# Residue replacements in a minibinder for a Flavobacterium DUF1311 protein

The target is a DUF1311 domain-containing protein from Flavobacterium.

Target sequence: MKYILLLAFSLFSFISYSQDNTTSNYSIDVELKECIKLSEGIDAEIVKCELNAAEAWDGELNKYYKQLMGVLNPEQQKALKESQRQWIIYKDMEGSFLSQFYGKQKGSMWRVVSANRVKEIIKTRALELKEYYEIQQSF

Starting binder: VLSDDELFELLIELMISFSGYRAIIEDDDDDDDDDDDDDEEEEAEERYEEERALYDEAVDRLFNP

Backbone model:
Amino acid sequence: MKYILLLAFSLFSFISYSQDNTTSNYSIDVELKECIKLSEGIDAEIVKCELNAAEAWDGELNKYYKQLMGVLNPEQQKALKESQRQWIIYKDMEGSFLSQFYGKQKGSMWRVVSANRVKEIIKTRALELKEYYEIQQSF
Amino acid sequence: VLSDDELFELLIELMISFSGYRAIIEDDDDDDDDDDDDDEEEEAEERYEEERALYDEAVDRLFNP
Repeated sequence: MKYILLLAFSLFSFISYSQDNTTSNYSIDVELKECIKLSEGIDAEIVKCELNAAEAWDGELNKYYKQLMGVLNPEQQKALKESQRQWIIYKDMEGSFLSQFYGKQKGSMWRVVSANRVKEIIKTRALELKEYYEIQQSF
Repeated sequence: VLSDDELFELLIELMISFSGYRAIIEDDDDDDDDDDDDDEEEEAEERYEEERALYDEAVDRLFNP
């Protein structure tokens, strides 16, 4: 509910220049920017902002996967399922690397950088799936 | 007892760990009667639920002391 209100306000600013089929993406990004602004440079609050955005992008990822599967034929569904299984493996291995690369460093700034990276990994996949769904609608 | 820094690292590790799993778990092929596949899906769902619960507990501990 609160995301819908923020989405409508944010969409008004951008509708003049862009297509509207990414409205949920704008909402999550707008809320993340506002959350970080309200954090006033406190790293712990910024980490919370980034992880909340990551969780929201995970919801979008699962939504677009289901939407895409609902319009694919069986051969395409099988290929997408295998692609998604490999993405999960990639994501898990990247998480292990991030734990070694950032997680062993002392200092809250490394939590911020790592949380941002995790959010970007999830957001990127969500947007890829969304784009496939939109392209399918154009066939 | 985990420090705040260790709790934040745990949150980050859990977030990347359980991401994307809901779509795969819910999109399993129900027509597959292979018993081995059923066990693997149940184990994956149990791990997802455990990791999610740990994440929620760590969030509460850090942000609702």

All structures and binding outcomes here are computed predictions, with no experiment behind them.

1. Do I24L and F63Y make this a better or a worse binder? Neither: predicted binding stays comparable. In helix 2, L24 keeps isoleucine's contacts with the target's Q84 and I88 and adds R85. In helix 3, Y63 still lies against target K48, and it gains a hydrogen bond to the backbone of A44. The starting design remains the template, the best design so far, on which the next variant is built.

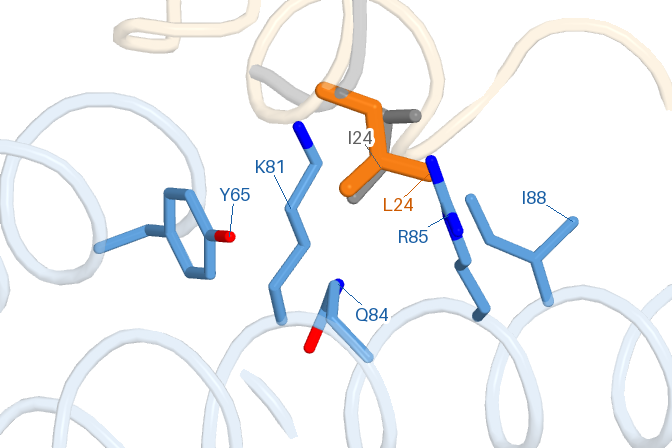
I24L, with the old side chain gray, the new one orange, and target residues including Q84, R85 and I88 blue. Only one of the repeated predictions is pictured each time, with dashes for its possible hydrogen bonds; the text follows the consensus of the predictions, so the two can differ.

2. Does A23F compromise binding? Yes, predicted binding falls sharply. The small alanine in helix 2 sits against target N62 and Y65, with a backbone hydrogen bond to N62. Phenylalanine also reaches L61, but that bond disappears, as do those from binder Y21 to target D92 and binder D27 to target Y65. The ring is probably too bulky to let the helix sit close.

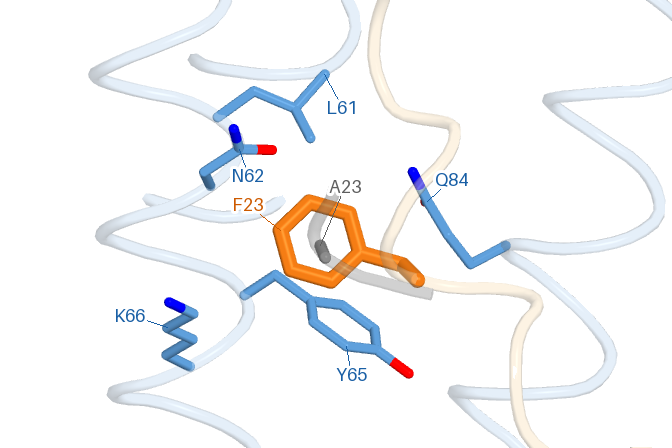
A23F beside target L61, N62 and Y65.

3. Which binds more strongly, the template or a variant with D27E and R52E? The template is predicted to. E27 keeps aspartate's side-chain contacts with target Y65 but loses the backbone hydrogen bond to K81. In helix 3, R52E ends a salt bridge with target E55 and leaves one acid near another. That charge reversal is a plausible cause, though it is never tested alone.

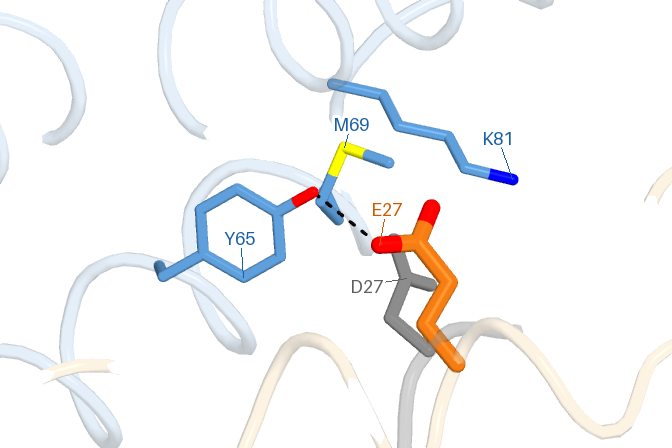
D27E beside target Y65, M69 and K81.

4. Is the binder better or worse with F8L and S19A? Better, by prediction, and this variant becomes the template. In helix 1, L8 touches target A44, V47 and R111, as phenylalanine did. In the loop, A19 keeps serine's contacts with target K91 and I122. Elsewhere, binder I12 gains target V47, binder F63 gains target A44, and binder D28 pairs with target K81. Smaller side chains may let the binder settle closer, but neither replacement can take sole credit.

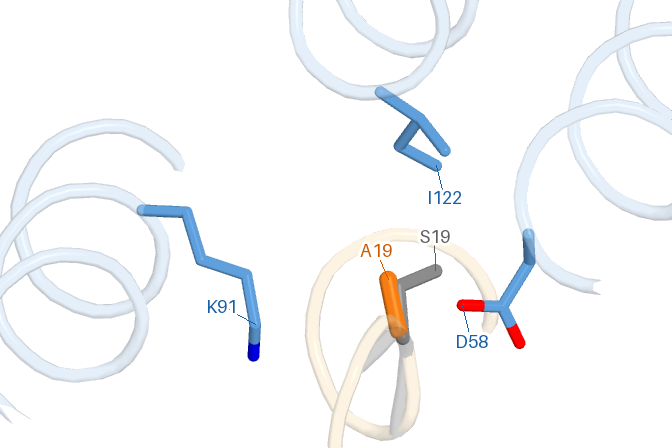
S19A beside target D58, K91 and I122.

5. Do E13N and F63D weaken binding? Yes, the predicted loss is large. In helix 1, N13 gives up glutamate's hydrogen bond and packing with target S99. F63 rested on target A44, E45 and K48, whereas D63 only grazes A44. Putting a negative charge near E45 may be costly, though the effects of the two replacements cannot be separated.

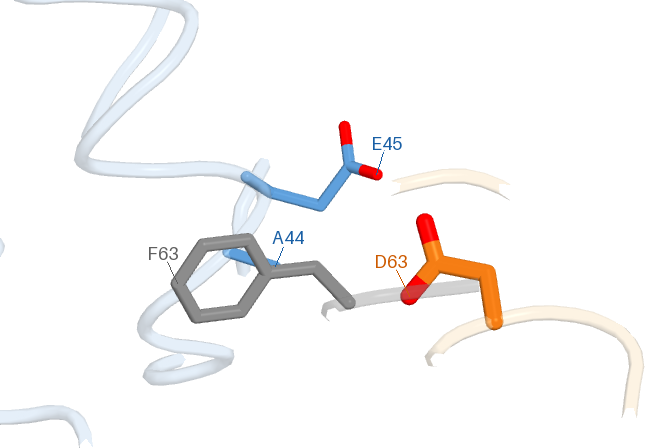
F63D near target A44 and E45, with the old binder laid onto the new pose.

6. How does a variant with A19I and D27E rank against the template? They look equivalent in the models. The larger I19 adds target D58 to its contacts with K91 and I122, while E27 holds target Y65 as aspartate did. Binder L11 loses target L51 and binder D28 loses target K81, so gains and losses may cancel.

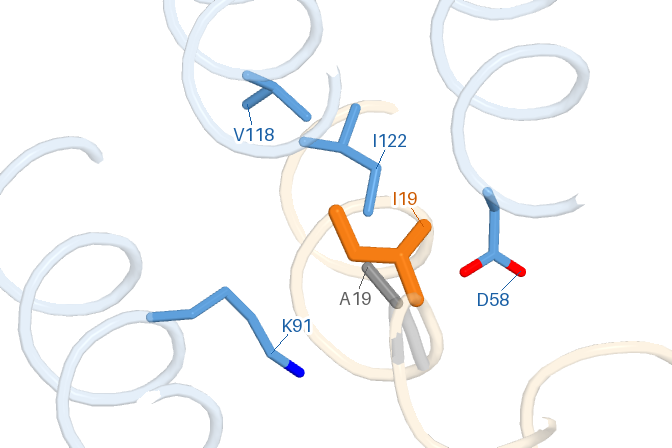
A19I among target D58, K91, V118 and I122.

7. Does E13D improve the binder or worsen it? Neither, as modelled. Aspartate keeps the charge but is a carbon shorter, and it hardly reaches target S99, to which glutamate made a hydrogen bond. That bond appears dispensable.

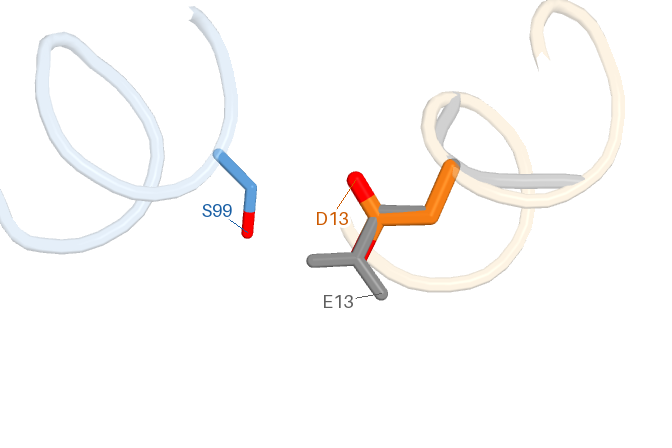
E13D beside target S99.

8. Does D27L harm binding? No, predicted binding is intact. Leucine cannot make aspartate's hydrogen bond to target Y65, but it still leans on that residue and also reaches M69. The added nonpolar contact may make up for the polar one.

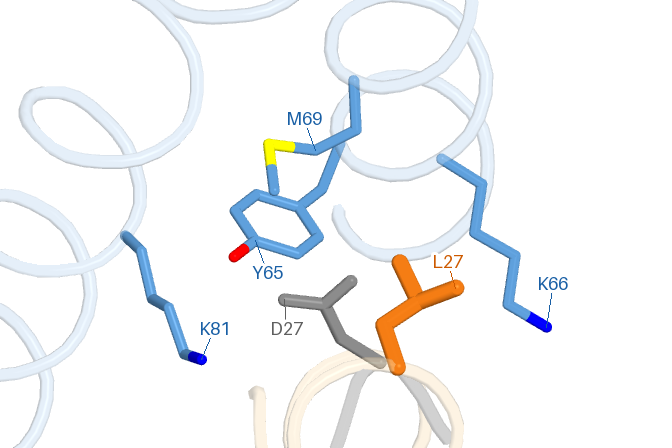
D27L with nearby target residues, including Y65 and M69.

9. Which is stronger, the template or a variant with E13D and E41D? Neither has a predicted edge. D13 again falls short of a hydrogen bond with target S99. In helix 3, E41 only brushed target R85 and D41 has no lasting contact, so there seems little to lose there.

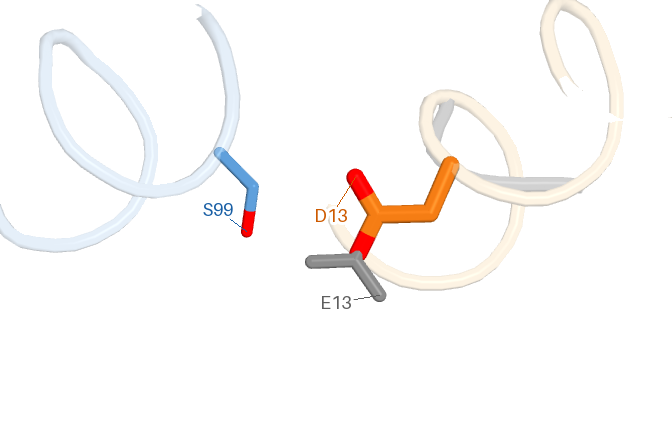
The E13D replacement of this pair, near target S99.

10. Does D28A give a better or a worse binder? It gives a comparable one, by prediction. Alanine removes this loop residue's salt bridges with target K81 and R85, but binder E41 now pairs with both. In such an acidic stretch, one carboxylate can apparently stand in for another.

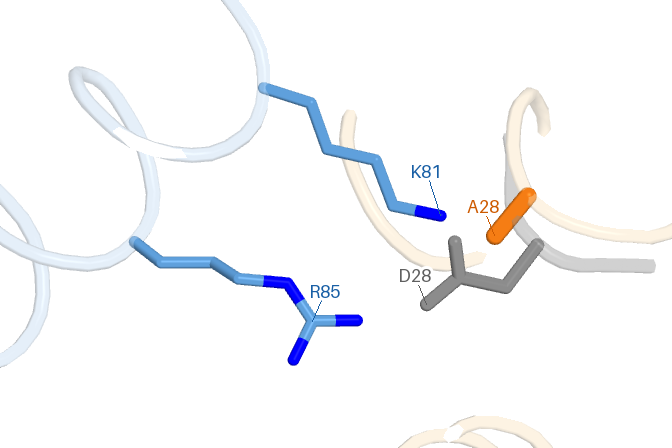
D28A near target K81 and R85.

11. Is binding compromised by F63N? No, it is expected to hold. The ring's contacts with target A44, E45 and K48 give way to a hydrogen bond with K48, and binder M15 gains target I122. An aromatic side chain does not seem necessary at position 63.

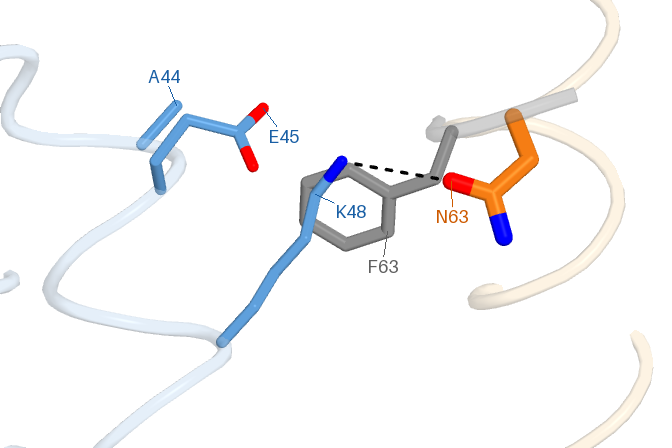
F63N beside target A44, E45 and K48.

12. Where does I24T rank against the template? About level in predicted binding. Isoleucine touched target Q84, R85 and I88, while the smaller threonine keeps only I88. Binder Y21 also loses its hydrogen bond to target D92. Threonine's branched shape and methyl group may preserve enough of the packing.

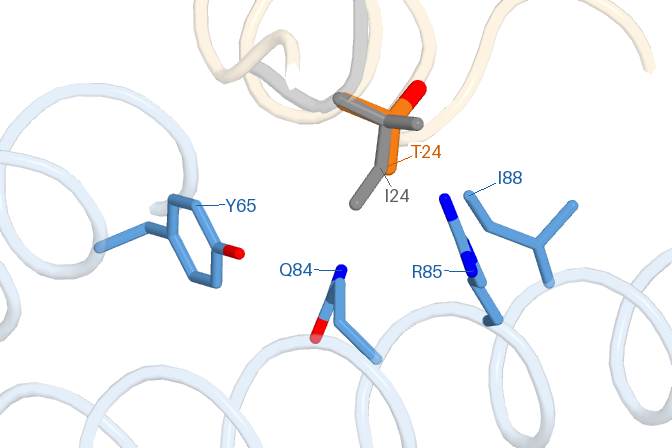
I24T among target Y65, Q84, R85 and I88.

13. Do I16L and F18V leave the binder better or worse? Far worse, according to the prediction. Near the end of helix 1, I16 fits against target K91, G95, V118 and I121. Leucine, which branches farther from the backbone, loses G95 and picks up I122. Position 18 only skims the target either way. A poorer fit at 16 is plausible, but losing F18 could also disturb the binder's own fold.

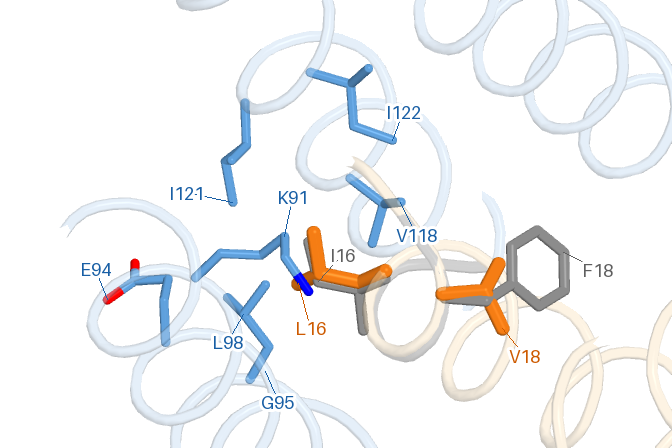
I16L and F18V with target residues including K91, G95, V118, I121 and I122.

14. Does F63T undermine binding? No, computed binding is about the same. Threonine gives up the ring's packing on target A44, E45 and K48, keeping only a faint touch on K48. Along with F63N and E13D, this suggests that the large loss in variant 5 owes more to the particular residues introduced, or their combination, than to either missing contact.

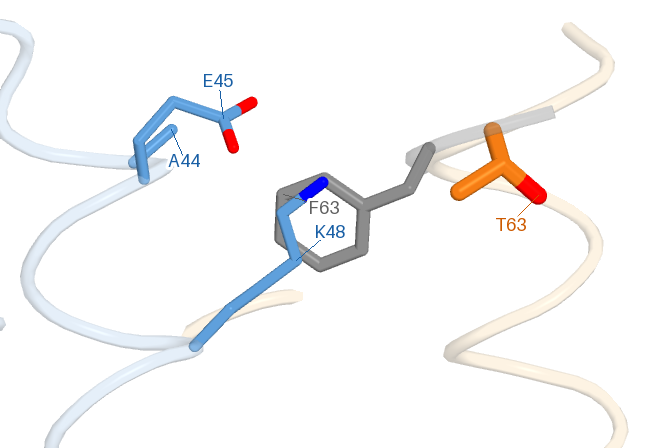
F63T beside target A44, E45 and K48.

15. Which binds more tightly, a variant with L8F and I24N or the template? The template, in the prediction. F8 touches the same target residues as leucine, but binder I12 loses target V47 and binder F63 loses target A44, undoing gains from variant 4. N24 keeps only target I88, as the tolerated threonine did. This hints that leucine suits position 8 better, although asparagine's polarity may contribute.

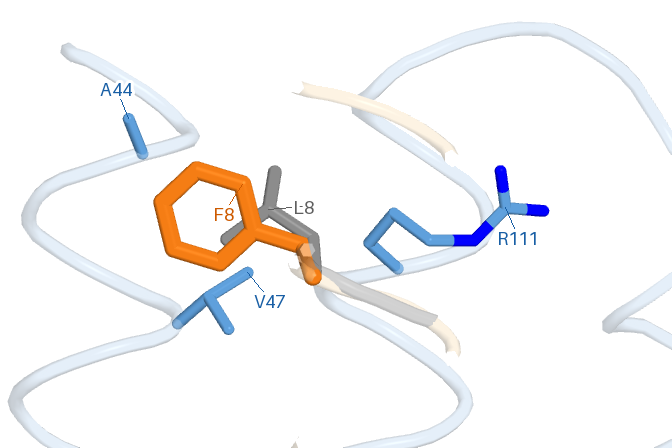
L8F beside target A44, V47 and R111.

16. Are E9P and D27Y a change for better or worse? For worse, as modelled. Y27 rests on target Y65 and M69, like the tolerated leucine, and drops aspartate's hydrogen bond. P9 touches target R111 where glutamate touched G103, and binder D5 loses its packing and salt bridge with R111. Proline lacks the backbone NH that helices rely on, so it may distort helix 1.

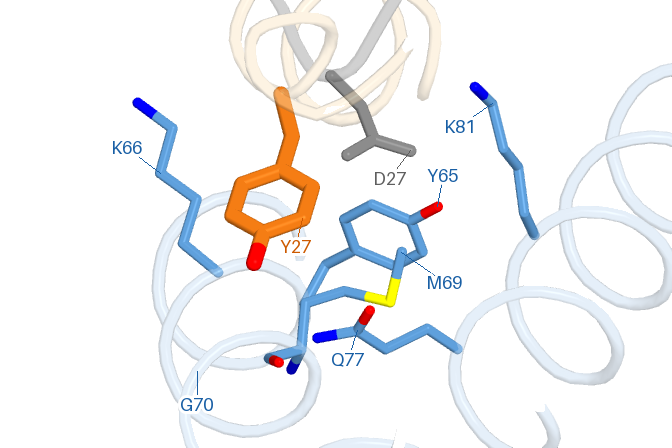
D27Y with surrounding target residues, including Y65 and M69.

17. Does binding suffer with E41L? No, it is predicted to stay intact. Glutamate made only glancing contact with target R85, and leucine finds no stable partner. Binder E26 gains a hydrogen bond to target N62, with no evident benefit.

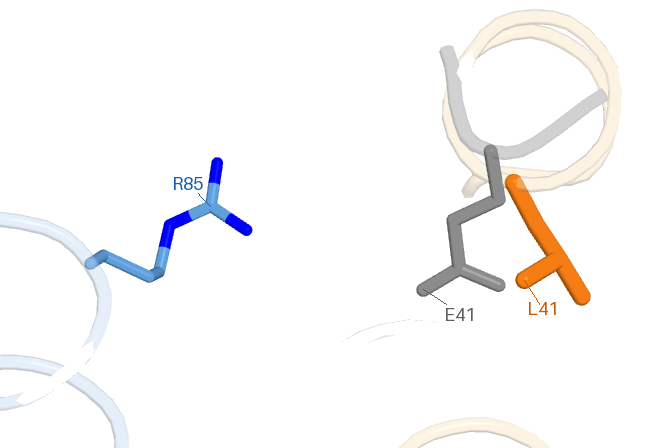
E41L near target R85.

18. Which binds more strongly, Y21D or the template? The variant is predicted to, and it becomes the template. At the start of helix 2, tyrosine lay against target I88 and hydrogen-bonded to D92. Aspartate trades these for a salt bridge with target K91, while binder I24 gains target Y65. The charge pair probably reinforces the binder's hold on a lysine that its backbone already engages.

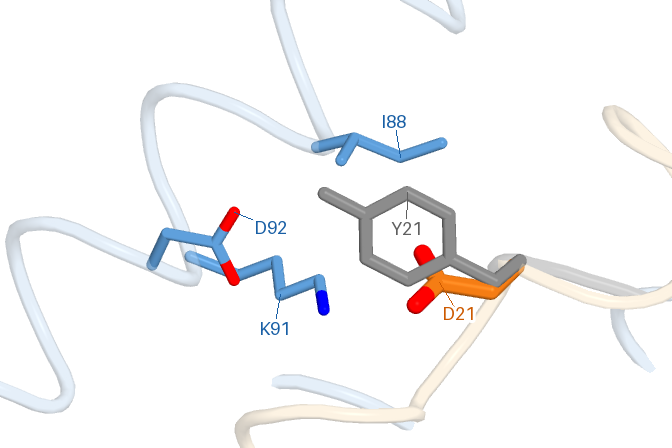
Y21D beside target I88, K91 and D92.

The best design overall carries F8L, S19A and Y21D. It is predicted to bind far better than the starting design, and its interface is modelled with confidence.

Final binder: VLSDDELLELLIELMISFAGDRAIIEDDDDDDDDDDDDDEEEEAEERYEEERALYDEAVDRLFNP

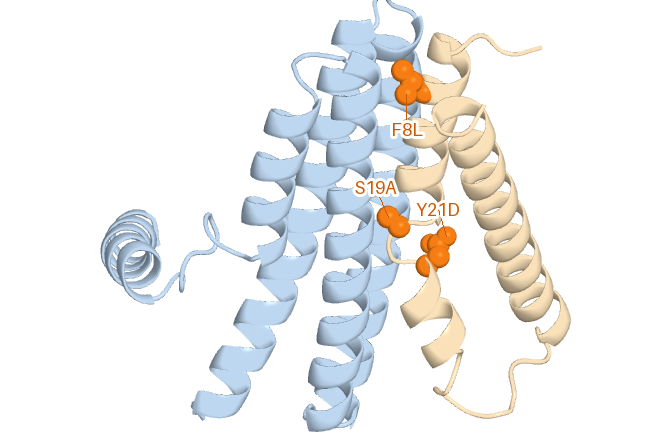
The final complex, with the target pale blue, the binder pale orange and the side chains changed by F8L, S19A and Y21D as orange spheres.

So what does this target want? The predictions favor a nonpolar face on helix 1, where binder L8, L11, I12, M15 and I16 cover the target surface around V47, L51, V118 and I121. They favor leucine at 8 together with alanine at 19, and keeping I16 and F18. Target K91 is a polar hub, held by backbone hydrogen bonds from binder residues 16, 17 and 19 and a salt bridge from D21. Position 23 does best kept small against target N62 and Y65. Around the edge, the favored design keeps complementary charges, with binder D5 and E9 at target R111 and binder R52 at target E55.

Binder positions 13, 24, 27, 28, 41 and 63 each accept some replacements with little predicted change. The clearest thing to avoid is a bulky ring at 23. Proline at 9, an acid at 52 or 63, asparagine at 13 or 24, and leucine at 16 also deserve caution, though each is seen only alongside a second replacement.